Researcher: The target is the protein with UniProt accession O13800: MNQVTQFSGNSANLMLYWILKSYYSRFDRIMWIDTLGTFNPAALPLPCLEKTMLVRSFDAQGLKDAVDELESNLKSSEDQAYALCIDSFSNPIGLLMAQGNISFAHAFMMTLGRKCRILTRKFRLAVYLSTSLVYIKQLHLSKPALGNSWPFCLDHSYILEDQQHNKCLVHCNQSRKDLLGCSQLFLLLKGSFTHEYLTIDFYNGTPVSVSSKLHVSPSLYHSSTLNSPS

The starting binder is a nanobody, numbered sequentially rather than by an antibody scheme: DVQLVESGGGLVQPGGSLRLSCAASGRTFSSYAVGWFRQAPGKEREFIGAISGSGGSTYYAVSEKGRFTISRDNSKNTLYLQMNSLRPEDTAVYYCAAGKFRSAWTASEYDYWGQGTLVTVSS

Backbone model:
């Protein structure tokens, strides 16, 4: 809650669905901004869908319009808890950059990112973003897209690295907690994650370390076995 | 200053499809968000979806599980609501509305309303 969290990689949208499946009862309203046209309502429980507004925005202006609409909703309902999911944030920004005016696209992106962060401080709002990875061949590694200034708009950044069948490594790329460089292994089962090594409370944005034993099933992790009082 | 006329309502069987139209006239239509609402007997007016004044975003209440699609034809100043996999609980009067760029979910934010078109879904 009250934070901006980024997930980067091919499985990043599945993490957004997992977060909503885990925490939708803690939110009064949900806005899902779909910039790719790939939103899958079958991935969420009906009670979650009933409080979700889908926004389809295929360019940078559409993304800005959607955030402005959220701000209006927040101002009229200040006591309500909101979640904003953006899948993907990087796609419309990348399209804007491809039009040739990179300085304008960077300014647009930074203005929008700062607005999201300000809204999380002013209102009961959690923001979850998906972004792509960029491969850096000199270093033989991938890092989140959107350049070196973008992280200043984030409270947390996680990199999802697909491993083997049904596994995904979640690396903490940036956190306001002392978990930078910490990695977690998830089981990716039927389009859902199961925690193997660490427990992260993505609702409060507070990673919580747990002993490295695999003992939590998806149903137990999803229901009540991992409590974090608000 | 903006006039809205809905059309395309009628009787349809469960599982069927229907396309509603909202013809808009007026000088400043392109500066308004335009949305669809419905009101079943004995219920409050319910938000279905909207399109922003810029046309850059479309908004949907996801409770319909993606059965409804909003589109706009700028050359005709017409908003469409495509409804698929209709159910008896979709029976309602469907309204088109226009308002300034504001909260799309809140009916009181819309300044202009059409007369409504009745959709009946029954076996």
């Amino acid at each position: 809650m009250n934070q901006v969290t980024q997930f980067s990689g091919n499985s990043a949208n599945l993490m957004l669905y997992w977060i909503l499946k885990s925490y939708y009862s803690r939110f009064d309203r949900i806005m899902w901004i779909d910039t790719l046209g790939t939103f899958n309502p079958a991935a969420l429980p009906l009670p979650c869908l009933e409080k979700t507004m889908l926004v389809r925005s295929f360019d940078a202006q559409g993304l800005k319009d959607a955030v402005d609409e959220l701000e209006s909703n927040l101002k009229s309902s200040e006591d309500q808890a909101y979640a904003l999911c953006i899948d993907s944030f990087s796609n419309p920004i990348g399209l804007l950059m491809a039009q040739g005016n990179i300085s304008f696209a960077h300014a647009f992106m930074m203005t929008l990112g700062r607005k999201c962060r300000i809204l999380t401080r002013k209102f009961r709002l959690a923001v979850y973003l998906s972004t792509s990875l960029v491969y850096i061949k000199q270093l033989h590694l991938s890092k989140p897209a959107l350049g070196n200034s973008w992280p200043f708009c984030l409270d947390h950044s996680y990199i999802l690295e697909d491993q083997q069948h049904n596994k995904c490594l979640v690396h903490c790329n940036q956190s306001r907690k002392d978990l930078l460089g910490c990695s977690q292994l998830f089981l990716l089962l039927k389009g859902s994650f199961t925690h193997e090594y660490l427990t992260i409370d993505f609702y409060n944005g507070t990673p919580v370390s747990v002993s490295s034993k695999l003992h939590v099933s998806p149903s137990l992790y999803h229901s009540s076995t991992l409590n974090s009082p608000s | 200053d903006v006039q809205l006329v809905e059309s395309g309502g009628g009787l349809v069987q469960p599982g069927g499809s229907l396309r509603l139209s909202c013809a808009a006239s007026g000088r400043t239509f392109s500066s308004y968000a335009v949305g669809w609402f419905r009101q079943a007997p004995g219920k409050e007016r319910e938000f279905i979806g909207a399109i922003s004044g810029s046309g850059g975003s479309t908004y949907y209440a996801v409770s319909e599980k993606g059965r409804f699609t909003i589109s706009r034809d700028n050359s005709k100043n017409t908003l469409y609501l495509q409804m698929n996999s209709l159910r008896p609980e979709d029976t309602a009067v469907y309204y088109c509305a226009a308002g300034k760029f504001r909260s799309a979910w809140t009916a009181s934010e819309y300044d202009y309303w059409g007369q409504g078109t009745l959709v009946t879904v029954s076996s």

How does it sit?

Modeller: The structures and binding effects here are computed estimates, not measurements. Binder T58 in CDR2 and framework Y60 pair backbones with target strand residues R56 and L54. Binder S54 and S57 add hydrogen bonds, while F47, Y59 and V62 lie against a largely hydrophobic patch. CDR3 meets the target helix at D65, E69 and N73, and also reaches R29 and M53. This design is our first reference.

Researcher: The first round is G99K+R102F+S103T in CDR3. G99 has no stable contact, R102 grazes target E69 and S72, and S103 hydrogen-bonds to target N73. Does this help or hurt?

Modeller: Neither, as predicted, so the reference stays. F102 rests against target D68, E69 and S72, T103 bonds to target E69, and K99 finds no steady partner. Contacts lost with target N73, M53 and F39 may offset the gains.

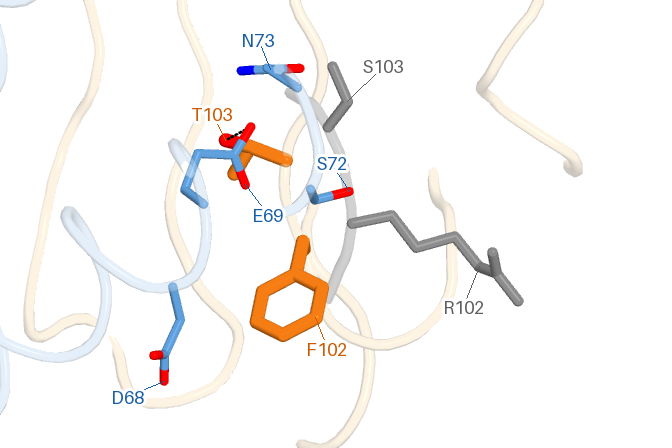
R102F and S103T near target D68, E69, S72 and N73, with old side chains gray, new ones orange and target residues blue. These views use one predicted model apiece and draw its polar contacts as dashes; only those that persist from model to model count as bonds in the text.

Researcher: W105D replaces a CDR3 ring lying against target R29 and M53. Would dropping it mean missing a better binder?

Modeller: No, predicted binding is about the same. The aspartate forms a salt bridge with target R29 and still touches M53, but sits near negatively charged E69. Attraction and repulsion may cancel. We keep W105.

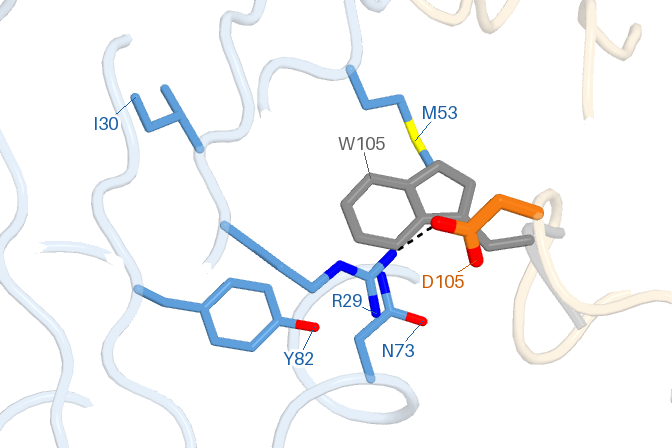
W105D beside target R29, I30 and M53.

Researcher: Evaluate Y59F+K65Y+S103R. In CDR2, Y59 contacts target M53, V55 and E69. Framework K65 skims target P41 and L49, and S103 bonds to target N73.

Modeller: A better predicted binder, and the new reference. F59 keeps the same partners without its hydroxyl. Y65 settles against target F39, L54 and R56, while R103 stretches along target S72, N73 and S76, hydrogen-bonding to S76. An aromatic ring plausibly suits that partly hydrophobic patch better than lysine, and arginine reaches farther than serine, but no single substitution can take the credit.

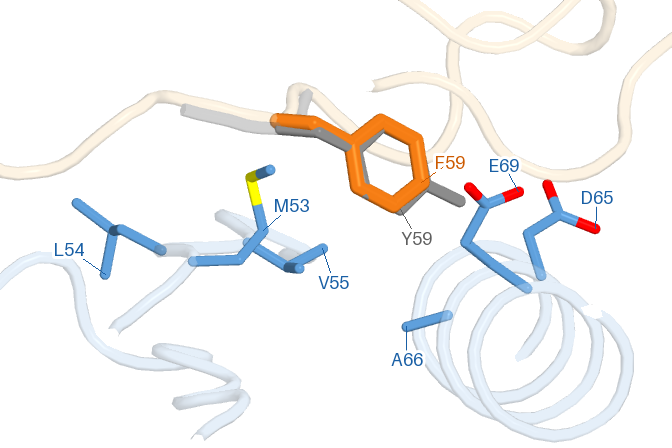
Y59F among target M53, V55, A66 and E69.

Researcher: S52 in CDR2 only brushes target D65. Would you tag S52T better, worse or a tie?

Modeller: A computed tie, so S52 stays. Threonine is equally marginal against target D65, suggesting that its extra methyl finds little to grip.

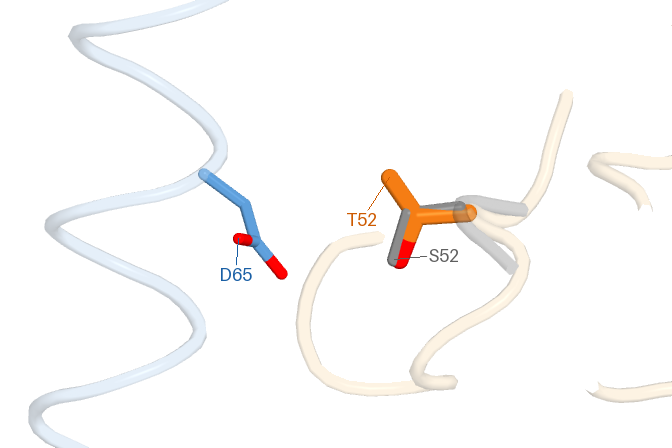
S52T near target D65.

Researcher: Binder S57, in CDR2, hydrogen-bonds to target S57 and the backbone of target G62. Any binding benefit from S57Y?

Modeller: None. Predicted binding is far worse, and we keep serine. The variant cannot be placed reliably, so its contacts are unknown. Serine fits where the target strand and helix meet, and a bulky ring probably cannot fit there or preserve those bonds.

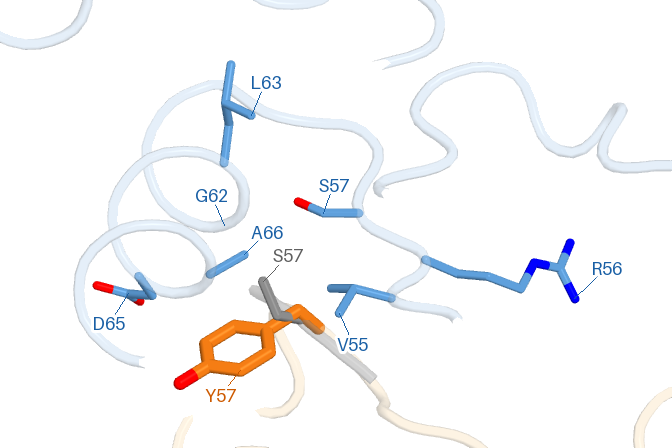
Binder S57Y with target V55, S57, G62 and D65.

Researcher: Next door, T58 pairs its backbone with target R56. Does T58E hurt or help?

Modeller: It helps predicted binding and joins the reference. E58 retains the pairing, adds a salt bridge to target R56 and leans on target F58. Binder G56 also gains a backbone bond to target F58. Complementary charge and longer strand pairing are both plausible contributors.

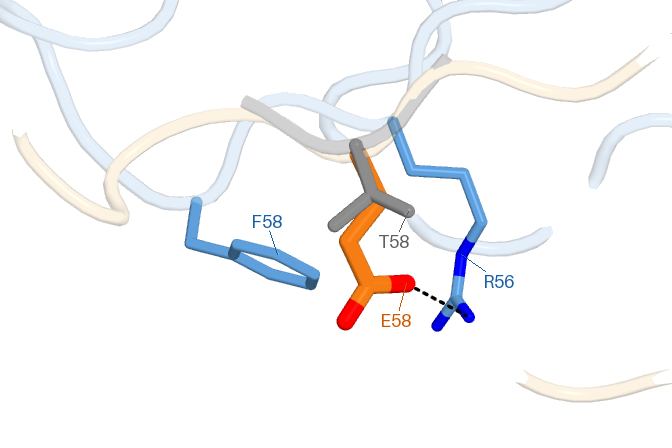
Binder T58E beside target R56 and F58.

Researcher: F59 now touches target V55 and E69. R103 runs along target S72, N73 and S76, bonding to S76 and, through its backbone, E69. Would I miss a better binder by skipping F59Y+R103T?

Modeller: No, expect similar binding, and the reference holds. Y59 contacts target M53, V55 and E69, while T103 bonds to target E69 through both backbone and side chain. That may compensate for threonine's shorter reach and for contacts lost at target F58.

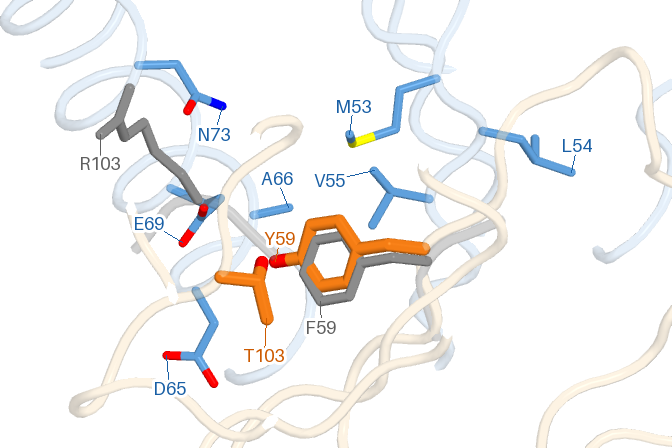
F59Y and R103T with target M53, V55, E69 and N73.

Researcher: How do you rate R103H, replacing that same arginine along the target helix?

Modeller: Equivalent in the prediction, so R103 remains. Histidine preserves the backbone bond to target E69, and both touches and hydrogen-bonds to target N73. One polar contact on this helix seems able to replace another.

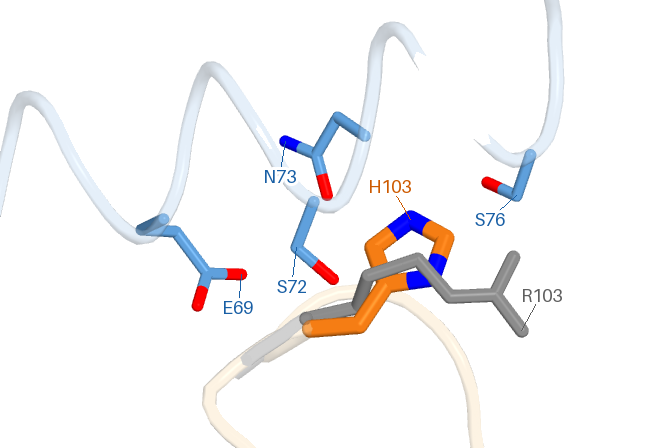
R103H alongside target E69, S72, N73 and S76.

Researcher: A107 in CDR3 has no lasting target contact. Is A107Y better, worse or tied?

Modeller: Tied, as modelled, and not carried forward. Tyrosine finds no lasting contact either, probably because it lies outside the interface. Elsewhere, CDR3 gains contacts with target D65 and E69 but loses some with N73 and S76.

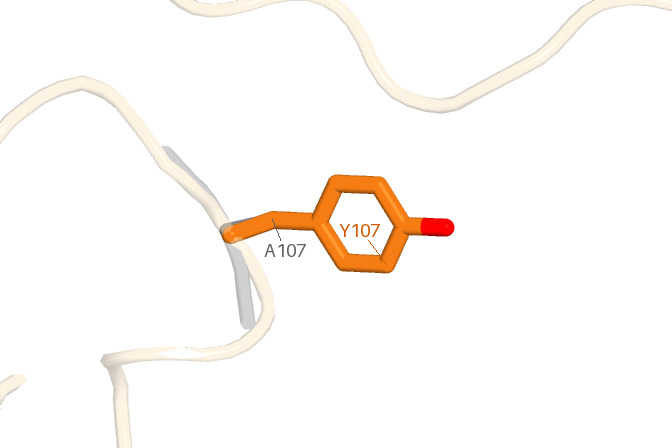
A107Y, with no target residue close enough to draw.

Researcher: Back to R103, which spans target E69 to S76. Is anything gained from R103K?

Modeller: No predicted benefit or harm, so arginine stays. Lysine holds the backbone bond to target E69 and touches S72, but loses N73 and S76. Those farther contacts appear dispensable.

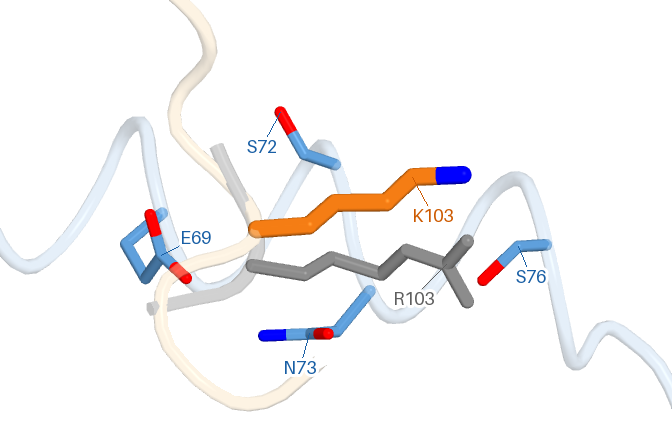
R103K facing target E69, S72, N73 and S76.

Researcher: This round is G56N+Y65W+A104L. In CDR2, G56 pairs backbones with target F58. Y65 covers target F39, P41, L54 and R56, and the backbone of CDR3's A104 bonds to target E69. Does the combination help or hurt?

Modeller: It is predicted to help, and becomes the reference. Both backbone bonds persist, while N56 adds packing against target D59 and L104 against target E69. W65 keeps only target P41. Binder S57 and F59 also settle against target G62 and A66, respectively. A closer fit around the helix may outweigh the contacts lost by the framework ring, though the individual effects cannot be separated.

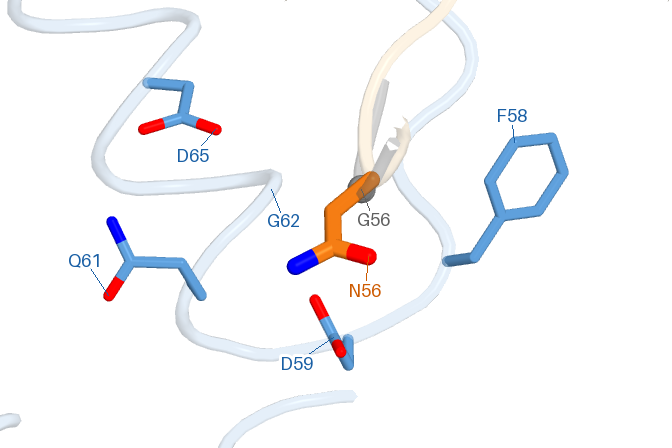
G56N near target F58, D59 and G62.

Researcher: S52 still only grazes target D65. If I leave out S52T on this reference, am I passing up an improvement?

Modeller: No, computed binding is again similar, and it is set aside. T52 has no stable contact, and although neighbouring N56 shifts from target D59 toward G62 and D65, that exchange seems to bring no net gain.

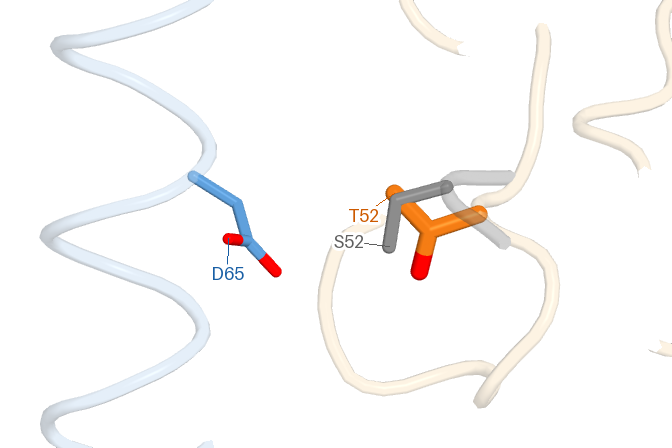
S52T and nearby target D65.

Researcher: Evaluate S57T. Binder S57 bonds to target S57 and G62, and now nestles against G62 too.

Modeller: Predicted to be equivalent, so serine remains. Threonine instead touches and hydrogen-bonds to target D65. Backbone pairing is lost at target F58 but gained at target T52. A small hydroxyl-bearing residue apparently finds alternatives here that tyrosine cannot.

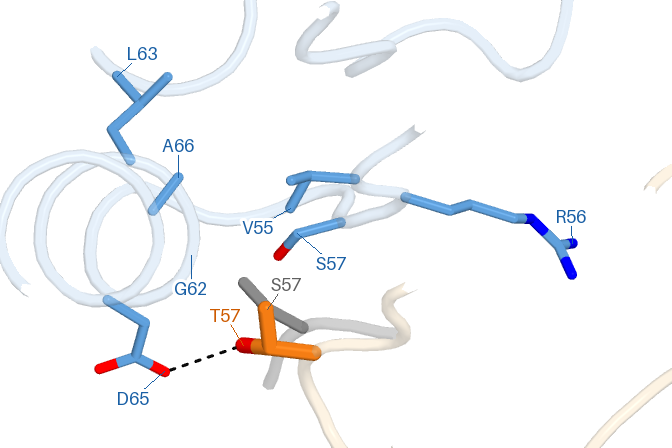
Binder S57T among target S57, G62, D65 and A66.

Researcher: F101 in CDR3 rests on target D65. Which tag fits F101Y: better, worse or tie?

Modeller: A predicted tie, leaving the reference unchanged. Tyrosine keeps that contact and adds a hydrogen bond to the backbone of target D65. The bond may only repay the cost of taking the hydroxyl out of water.

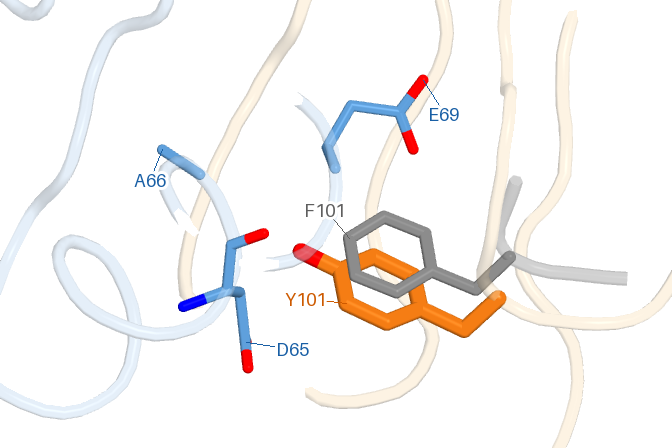
F101Y beside target D65, A66 and E69.

Researcher: Which design is best overall?

Modeller: The one carrying G56N+T58E+Y59F+K65W+S103R+A104L. It is predicted to bind far better than the start, with moderate confidence in its interface: DVQLVESGGGLVQPGGSLRLSCAASGRTFSSYAVGWFRQAPGKEREFIGAISGSGNSEFYAVSEWGRFTISRDNSKNTLYLQMNSLRPEDTAVYYCAAGKFRRLWTASEYDYWGQGTLVTVSS

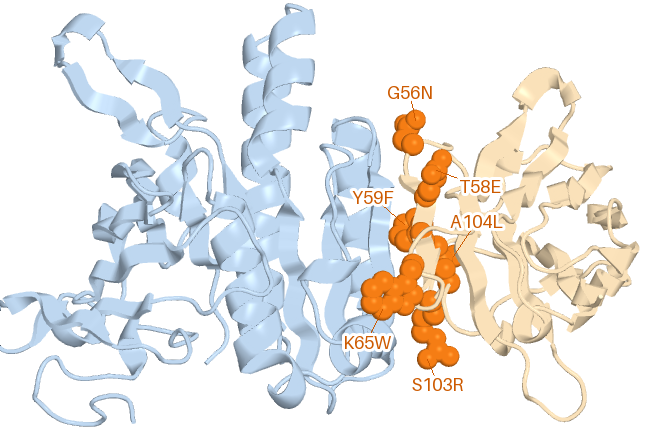
The final complex, with the target pale blue, the binder pale orange and side chains changed from the start as orange spheres.

Researcher: So what does this target want from a binder?

Modeller: The predictions favor backbone pairing from binder positions 56, 58 and 60 to target F58, R56 and L54. Glutamate at binder 58 is the only substitution that improves predicted binding alone, although its salt bridge is not evident in the final complex. Around that pairing, they favor hydrophobic packing from binder V62 and an aromatic ring at 59. An aromatic at binder 65, asparagine at 56 and leucine at 104 have support only in combination.

On the helix, binder 103 and 104 hold target E69 through their backbones, and 103 accepts several polar side chains. The substitutions tried at binder 52, 101, 105 and 107 offer no predicted gain. Above all, the predictions favor keeping binder 57 small and polar, as serine or threonine, and avoiding a bulky ring there.